Client: The target is a MoaD/ThiS family protein from Alteromonas: MIKVTVKFFAFFREQLGISAIDVECAQNSRVQDVLNRLYQDFPRLAEMVKSQNTLCAVNHQLVGLEHALNNGDEVAFLPPVTGG

The starting nanobody, numbered sequentially along the chain, is: QVQLVESGGGSVQAGGSLRLSCAASGNSVSDLLIGWFRQAPGKEREGVAALRAGDGRPYYADSVKGRFTVSLDNAKNTVYLQMNSLKPEDTALYYCAANKSSPGIISRTDDYYKYWGQGTQVTVSA

Predicted starting complex, target first:
Amino acid sequence: MIKVTVKFFAFFREQLGISAIDVECAQNSRVQDVLNRLYQDFPRLAEMVKSQNTLCAVNHQLVGLEHALNNGDEVAFLPPVTGG
Amino acid sequence: QVQLVESGGGSVQAGGSLRLSCAASGNSVSDLLIGWFRQAPGKEREGVAALRAGDGRPYYADSVKGRFTVSLDNAKNTVYLQMNSLKPEDTALYYCAANKSSPGIISRTDDYYKYWGQGTQVTVSA
């Protein structure tokens, strides 16, 4: 098992009402796997991700949802640049 | 609705000990994530410790590791914060907070926690 910190910014933080959580997940998990786990606790997150051009960062670097995770990684979800 | 009541605060000299209690009602503590937070005057509220009762793996902030211990009494539906080797910088209003437990989820930030106690003051004199 690995542990990652998930951070929510802007629209995601405002709509979910939370800024960060720690998530335990299986070794070799990818960003999408963490999202799928979180959809169970936050069903509206799935709609938010689909309805937004969501950006994901791992350790401050933009990545795709297939990005593999390591223990201690920080995963951030951000909306696209505002105004759009 | 979950209700939380803190007790056990007070004044103590540096090096002393206190045990805070967080009595829960409306839900079994075994179904909760319980967090302890503190706020010193002029500072932001910070997470001190957390315990998900089901798996018994507590979290501690670095500033309190080795000095503070969280524990659980299922029969009394109460979570405790044992504070040893207290320092003046531990002076703060201490809160217990809760959300429903979820497998693999813990949080160190106050905005995850939906239910809050009223707080109990801890004062540590030099």

Consultant: Every structure and outcome here is a computed prediction, plausible but untested by experiment.

Client: What does D31N/T109F do to the nanobody?

Consultant: It ranks higher than the start and becomes the working design. In CDR3, T109 hydrogen-bonds to the backbone of the target's A20, whereas the larger F109 lies across the target's T5, A20, I21 and D22. That wider coverage may explain the gain, though D31N, in CDR1 and without steady contact, could contribute.

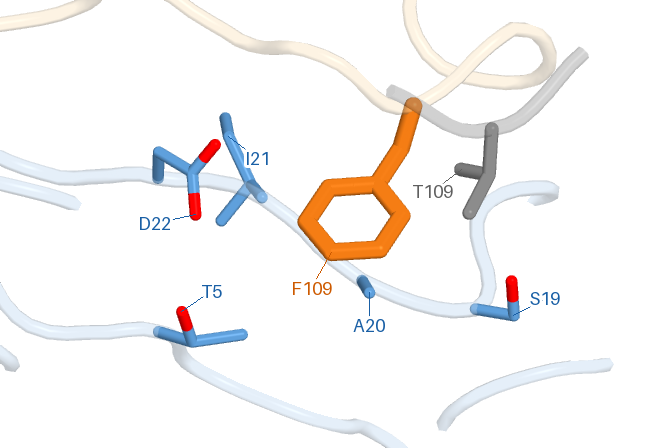
T109F beside the target's T5 and S19 to D22, with the old side chain gray, the new one orange and target residues blue. The close-ups each come from a single predicted structure, whose polar contacts are dashed; only those that persist from model to model count as bonds in the text.

Client: How does V29L/S101P/F109S/Y112F fare?

Consultant: It ranks far lower, with no reliable placement on the target. Serine gives up the broad surface of F109, and Y112, which rests against the target's I21 and F42, loses its hydroxyl. Positions 29 and 101 have no steady contact to lose, but proline could distort CDR3.

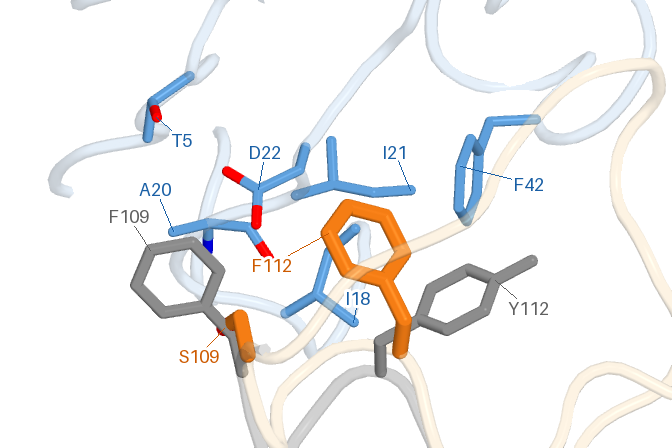
F109S/Y112F laid onto the earlier pose, near the target's A20, I21, D22 and F42.

Client: And S102D/P103E/I105H/R108Y?

Consultant: This variant falls far below the working design, and its docking is uncertain. It replaces S102, which hydrogen-bonds to R37 and D41 on the target's helix, and P103, whose backbone bonds to R37. Also gone are the I105 packing against the target's I21 and V23, and the R108 salt bridge to its D22. New acids near D41 and a polar ring on a hydrophobic patch are both plausible costs.

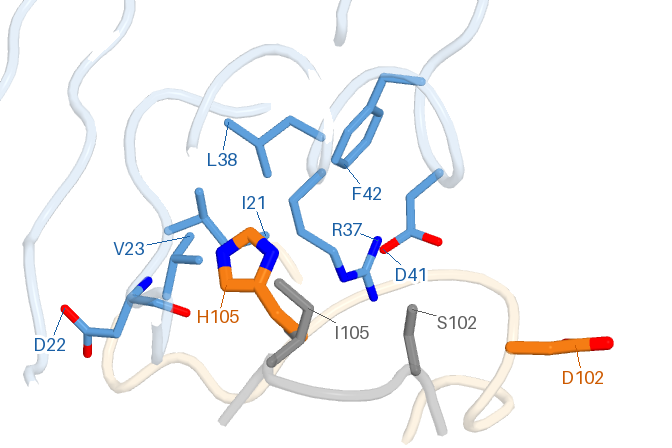
I105H/S102D laid onto the earlier pose, near the target's I21, V23, R37 and D41.

Client: What about A53G/N99I/F109Q?

Consultant: It ranks higher and takes over as the working design. Q109 still lies along the target's A20, I21 and D22, and while it leaves T5, its amide adds a hydrogen bond to D22. The binder's Y59, in CDR2, now meets the target's K3 and D22, and I106 reaches K3, although R108 loses its salt bridge. Glutamine seems to suit this partly polar strand, but the mutations at 53 and 99, neither in steady contact, may share the credit.

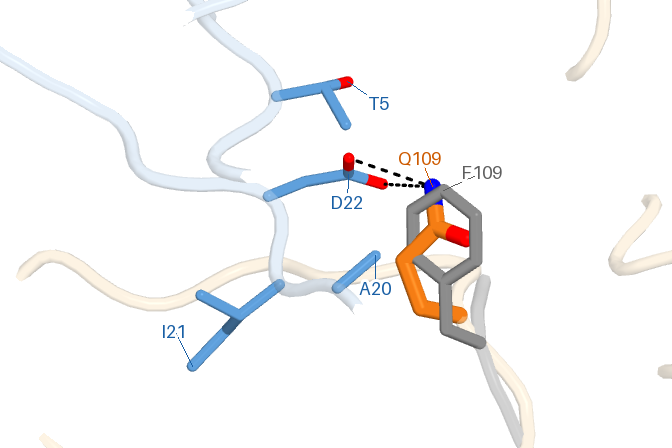
F109Q with the target's T5, A20, I21 and D22.

Client: Where does R57L/Y59W/P103H/G104Y land?

Consultant: Far lower. Y104 keeps the backbone bond to the target's E24 and adds contacts with V23, R37 and D41. However, H103 lacks proline's backbone bond to the target's R37, S102 loses its own bond there, and W59 only grazes D22. Position 57 stays marginal. The bulky rings may make their contacts by displacing better ones.

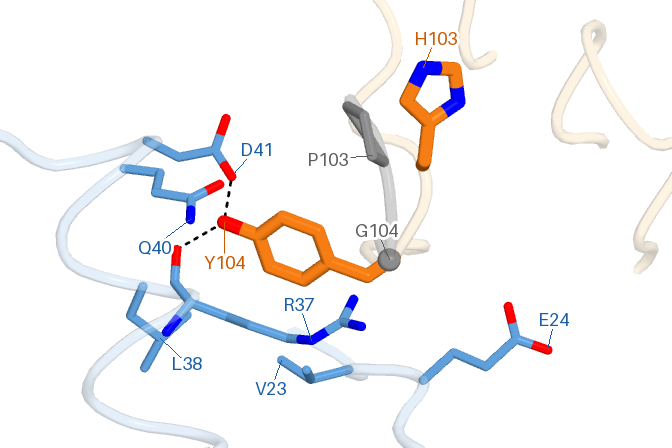
G104Y/P103H near the target's V23, E24, R37 and D41.

Client: What happens with R57Q/Y59R/G104A/D111N?

Consultant: The ranking drops a long way, and no dependable pose emerges. In the working design, D111 hydrogen-bonds to both the backbone and side chain of the target's S19, and asparagine may accept those bonds less well. Arginine at 59 could repel the target's K3, and a methyl at 104 could crowd the backbone pairing with E24. Any of these might be responsible.

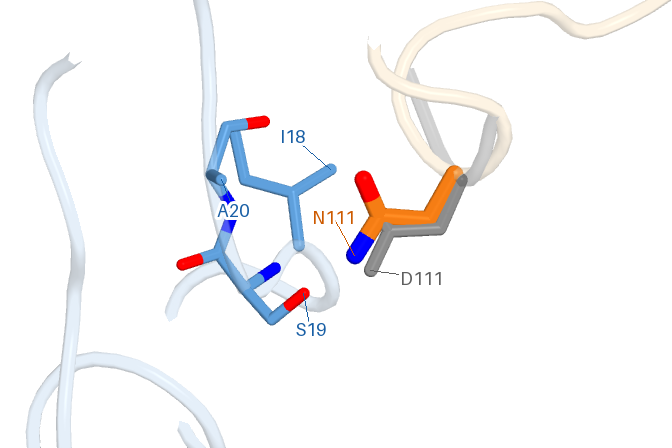
D111N laid onto the earlier pose, beside the target's I18, S19 and A20.

Client: And R57N/R108H/Q109N?

Consultant: That ranks lower. N57 gains a hydrogen bond to the target's E24, but H108 loses the backbone bond to D22. N109, one carbon shorter than glutamine, only brushes the target's S19 and A20, which suggests that the amide needs reach. Y59 also loses its packing.

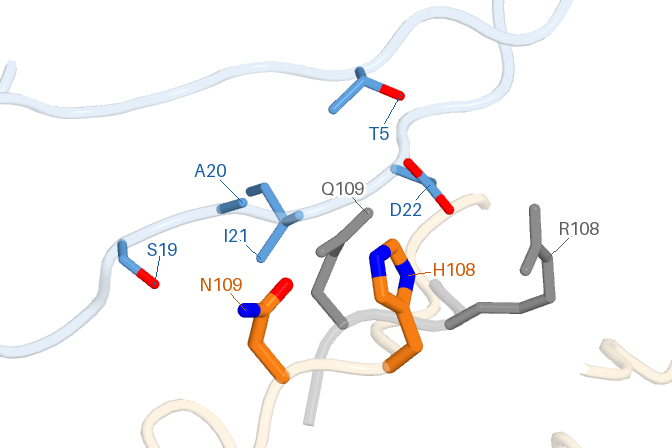
Q109N/R108H with the target's T5 and S19 to D22.

Client: What does R57S do alone?

Consultant: It ranks higher, so the working design now carries it. R57 forms a salt bridge with the target's E24 in the starting design, but by this stage hardly reaches it, and S57 has no steady contact. The gain belongs to this mutation, though the contacts don't explain it.

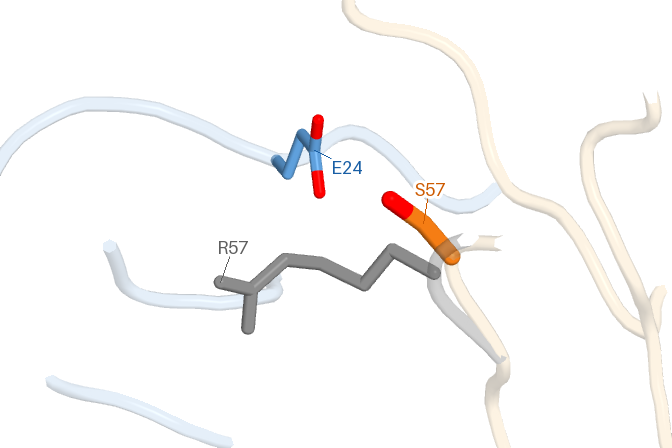
R57S near the target's E24.

Client: How about S28T/G54F/K100R/S101A?

Consultant: This variant ranks higher, and all its mutations carry forward. None of these positions touches the target steadily, before or after. Elsewhere, the binder's I106 regains a backbone bond with the target's D22, while I105 loses contact with R37. An indirect effect on loop shape is possible, but no single mutation can be credited.

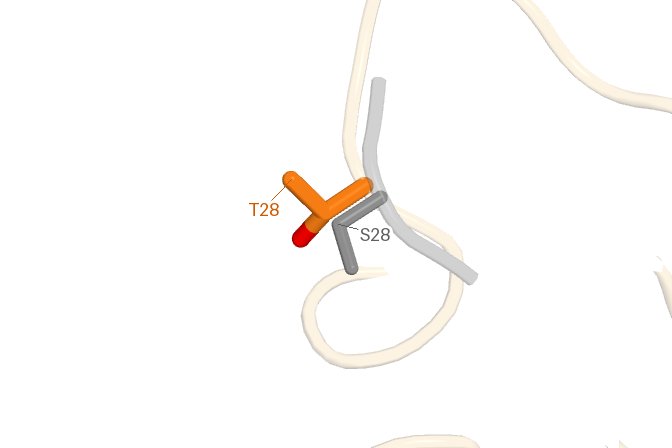
S28T, with no target residue close enough to be drawn.

Client: What comes of N31D/G53P/Q109T?

Consultant: A far lower ranking. Positions 31 and 53 remain without steady contact. T109 returns to its bond with the backbone of the target's A20, giving up glutamine's packing and its bond to D22. The R108 salt bridge to the target's D22 returns, but Y59 and I106 lose K3. Threonine is probably too short, although proline could also disturb CDR2.

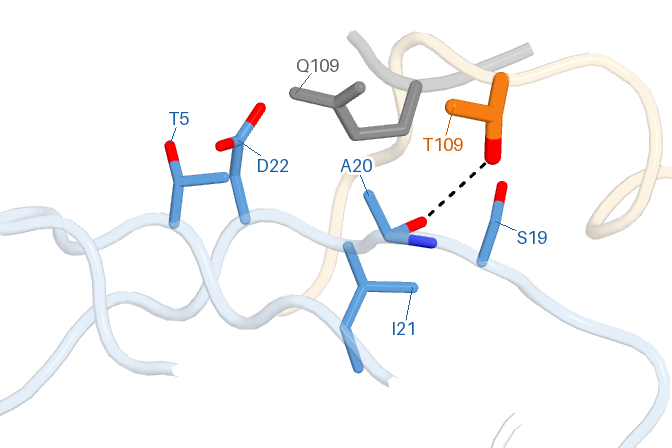
Q109T beside the target's T5 and S19 to D22.

Client: And I106T/Y112W?

Consultant: The pair ranks far lower. T106 still sits against the target's K3 and E24 but loses the backbone bond to D22. W112 keeps contact with the target's I21 and F42 and adds I18. Threonine may support the strand pairing less well, or the bigger ring may shift the loop.

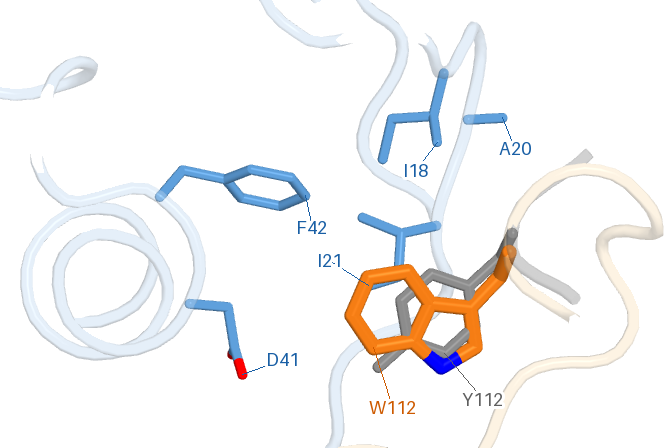
Y112W among the target's I18, I21 and F42.

Client: How does R52Y/P103Y/I106W/S107E compare?

Consultant: It ranks far below the working design and has no trustworthy pose. The binder's R52, in CDR2, can no longer form its salt bridge with the target's E24. S107, which hydrogen-bonds to the backbone of the target's D22, becomes an acid beside an acid. Large rings at 103 and 106 may also crowd the backbone bonds those positions make.

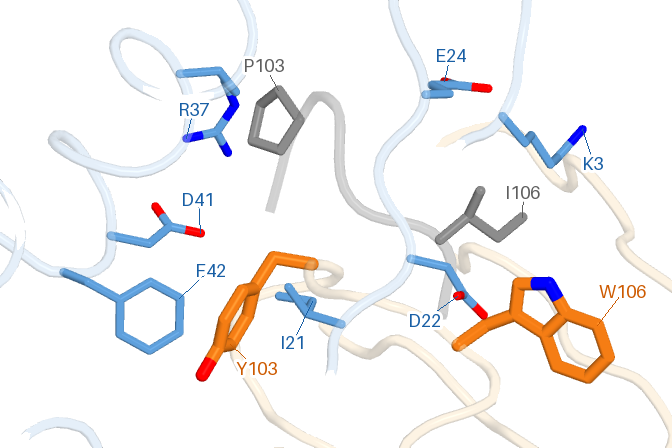
P103Y/I106W laid onto the earlier pose, near the target's K3, D22, E24 and R37.

Client: What about P58W/S102H?

Consultant: The ranking is far lower. Position 58 only skims the target's K3 with either residue. The clearer change is at 102, where serine hydrogen-bonds to the target's R37 and D41 and histidine scarcely meets them. A small hydroxyl probably fits between those charged residues better than a ring.

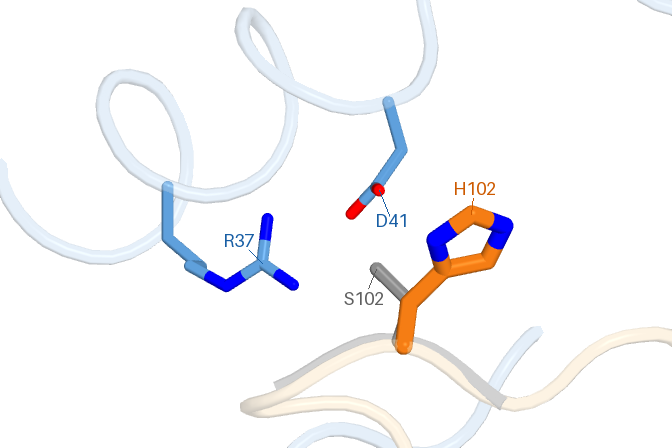
S102H with the target's R37 and D41.

Client: And P58A/S107G/Q109F/Y112F?

Consultant: This combination ranks far lower. A58 and G107 make no steady contact, so serine's bond to the target's D22 is gone. F112 trades the target's F42 for I18, and Y59 loses its packing. F109 now rests only on the target's A20, so the broad coverage it offered earlier seems to depend on the surrounding residues.

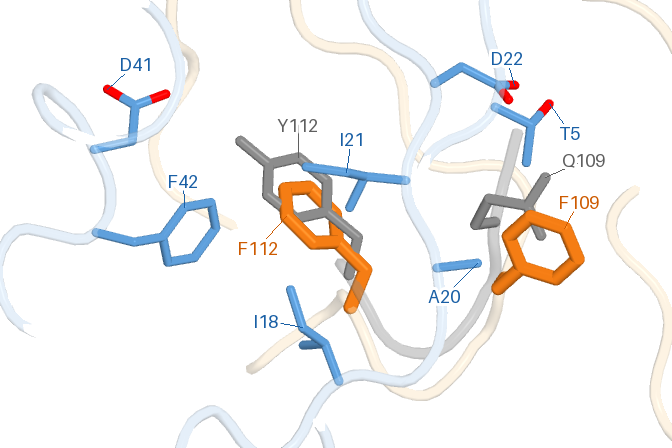
Y112F/Q109F near the target's I18, A20, I21 and F42.

Client: Where does Y59L/S107T/Y112K fall?

Consultant: Far lower, without a credible docked arrangement. Leucine removes the ring that lies on the target's K3 and D22, and threonine adds a branch close to D22. Lysine brings a charge to the target's hydrophobic I21 and F42, a likely mismatch, though its share is unknown.

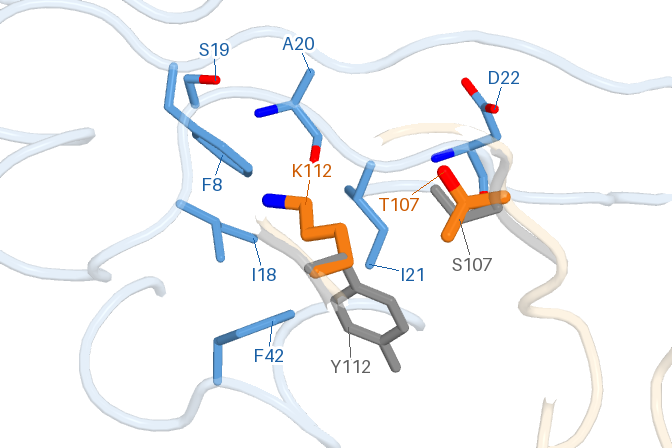
Y112K/S107T laid onto the earlier pose, near the target's I21, D22 and F42.

Client: What is the result of P58A/I99N/A101S/Q109E?

Consultant: It ranks far lower. Glutamate has glutamine's length, but it cannot normally donate a hydrogen bond and would be expected to repel the target's D22. Consistent with that, E109 touches only the target's A20. R108 regains bonds to the target's T5 and D22, while Y59 and I106 lose K3. The other mutated residues have no steady contact but could matter indirectly.

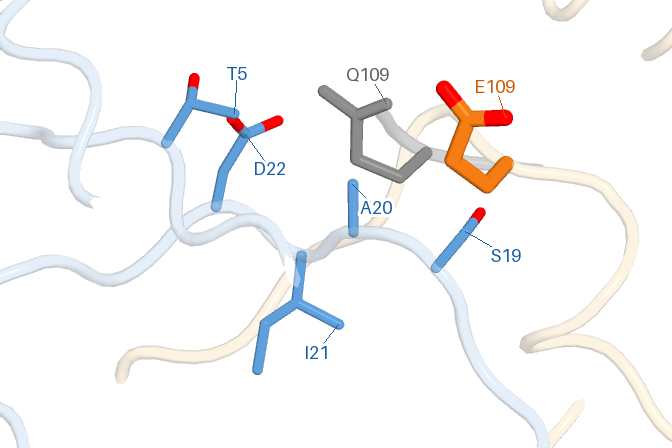
Q109E beside the target's T5 and S19 to D22.

Client: And P58Q/S102W?

Consultant: This one ranks far lower, with no convincing pose. P58 has only a glancing contact with the target's K3 to lose. Tryptophan at 102 removes the hydroxyl that bonds to the target's R37 and D41, and probably crowds the helix.

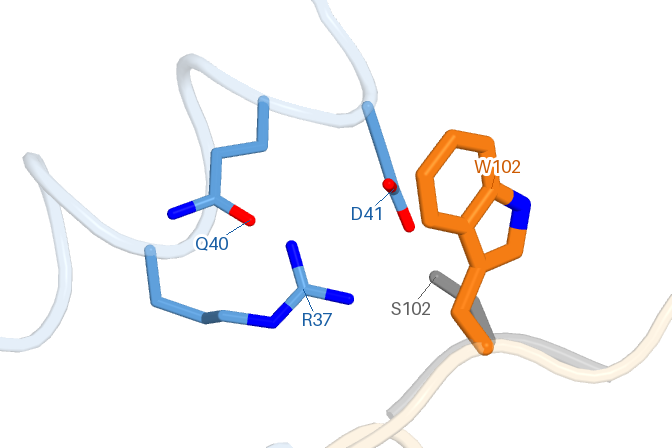
S102W laid onto the earlier pose, near the target's R37, Q40 and D41.

Client: Which design is best overall?

Consultant: The one carrying S28T/D31N/A53G/G54F/R57S/N99I/K100R/S101A/T109Q. It ranks far higher than the start, and its interface is predicted with confidence. Its sequence is: QVQLVESGGGSVQAGGSLRLSCAASGNTVSNLLIGWFRQAPGKEREGVAALRGFDGSPYYADSVKGRFTVSLDNAKNTVYLQMNSLKPEDTALYYCAAIRASPGIISRQDDYYKYWGQGTQVTVSA

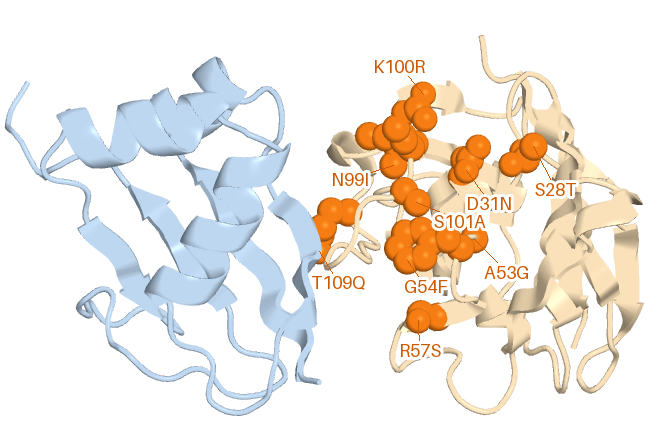
The whole final complex, with the target pale blue, the binder pale orange and side chains that differ from the start as orange spheres.

Client: What does this target want from a binder?

Consultant: The predictions favor a CDR3 that runs along the target's strand from A20 to E24, held by backbone bonds from the binder's G104, I106 and R108. They favor a small hydroxyl at 102 and proline at 103 against the target's R37 and D41, isoleucines at 105 and 106, and a small serine at 107 beside its D22. Position 109 does best with a long, neutral side chain, with glutamine offering both packing and a hydrogen bond.

Further along, the binder's D111 bonds to the target's S19, and Y112 covers its hydrophobic I21 and F42. From CDR2, R52 pairs with the target's E24 and Y59 lies on its K3 and D22, while serine beats arginine at 57.

The predictions argue against bulk at 102 to 104, short or acidic residues at 109, and charge on the hydrophobic patch. Most of these preferences are inferred from mutations made together. Extra contacts alone are a poor guide, since variants that gain them while losing existing hydrogen bonds often rank lower.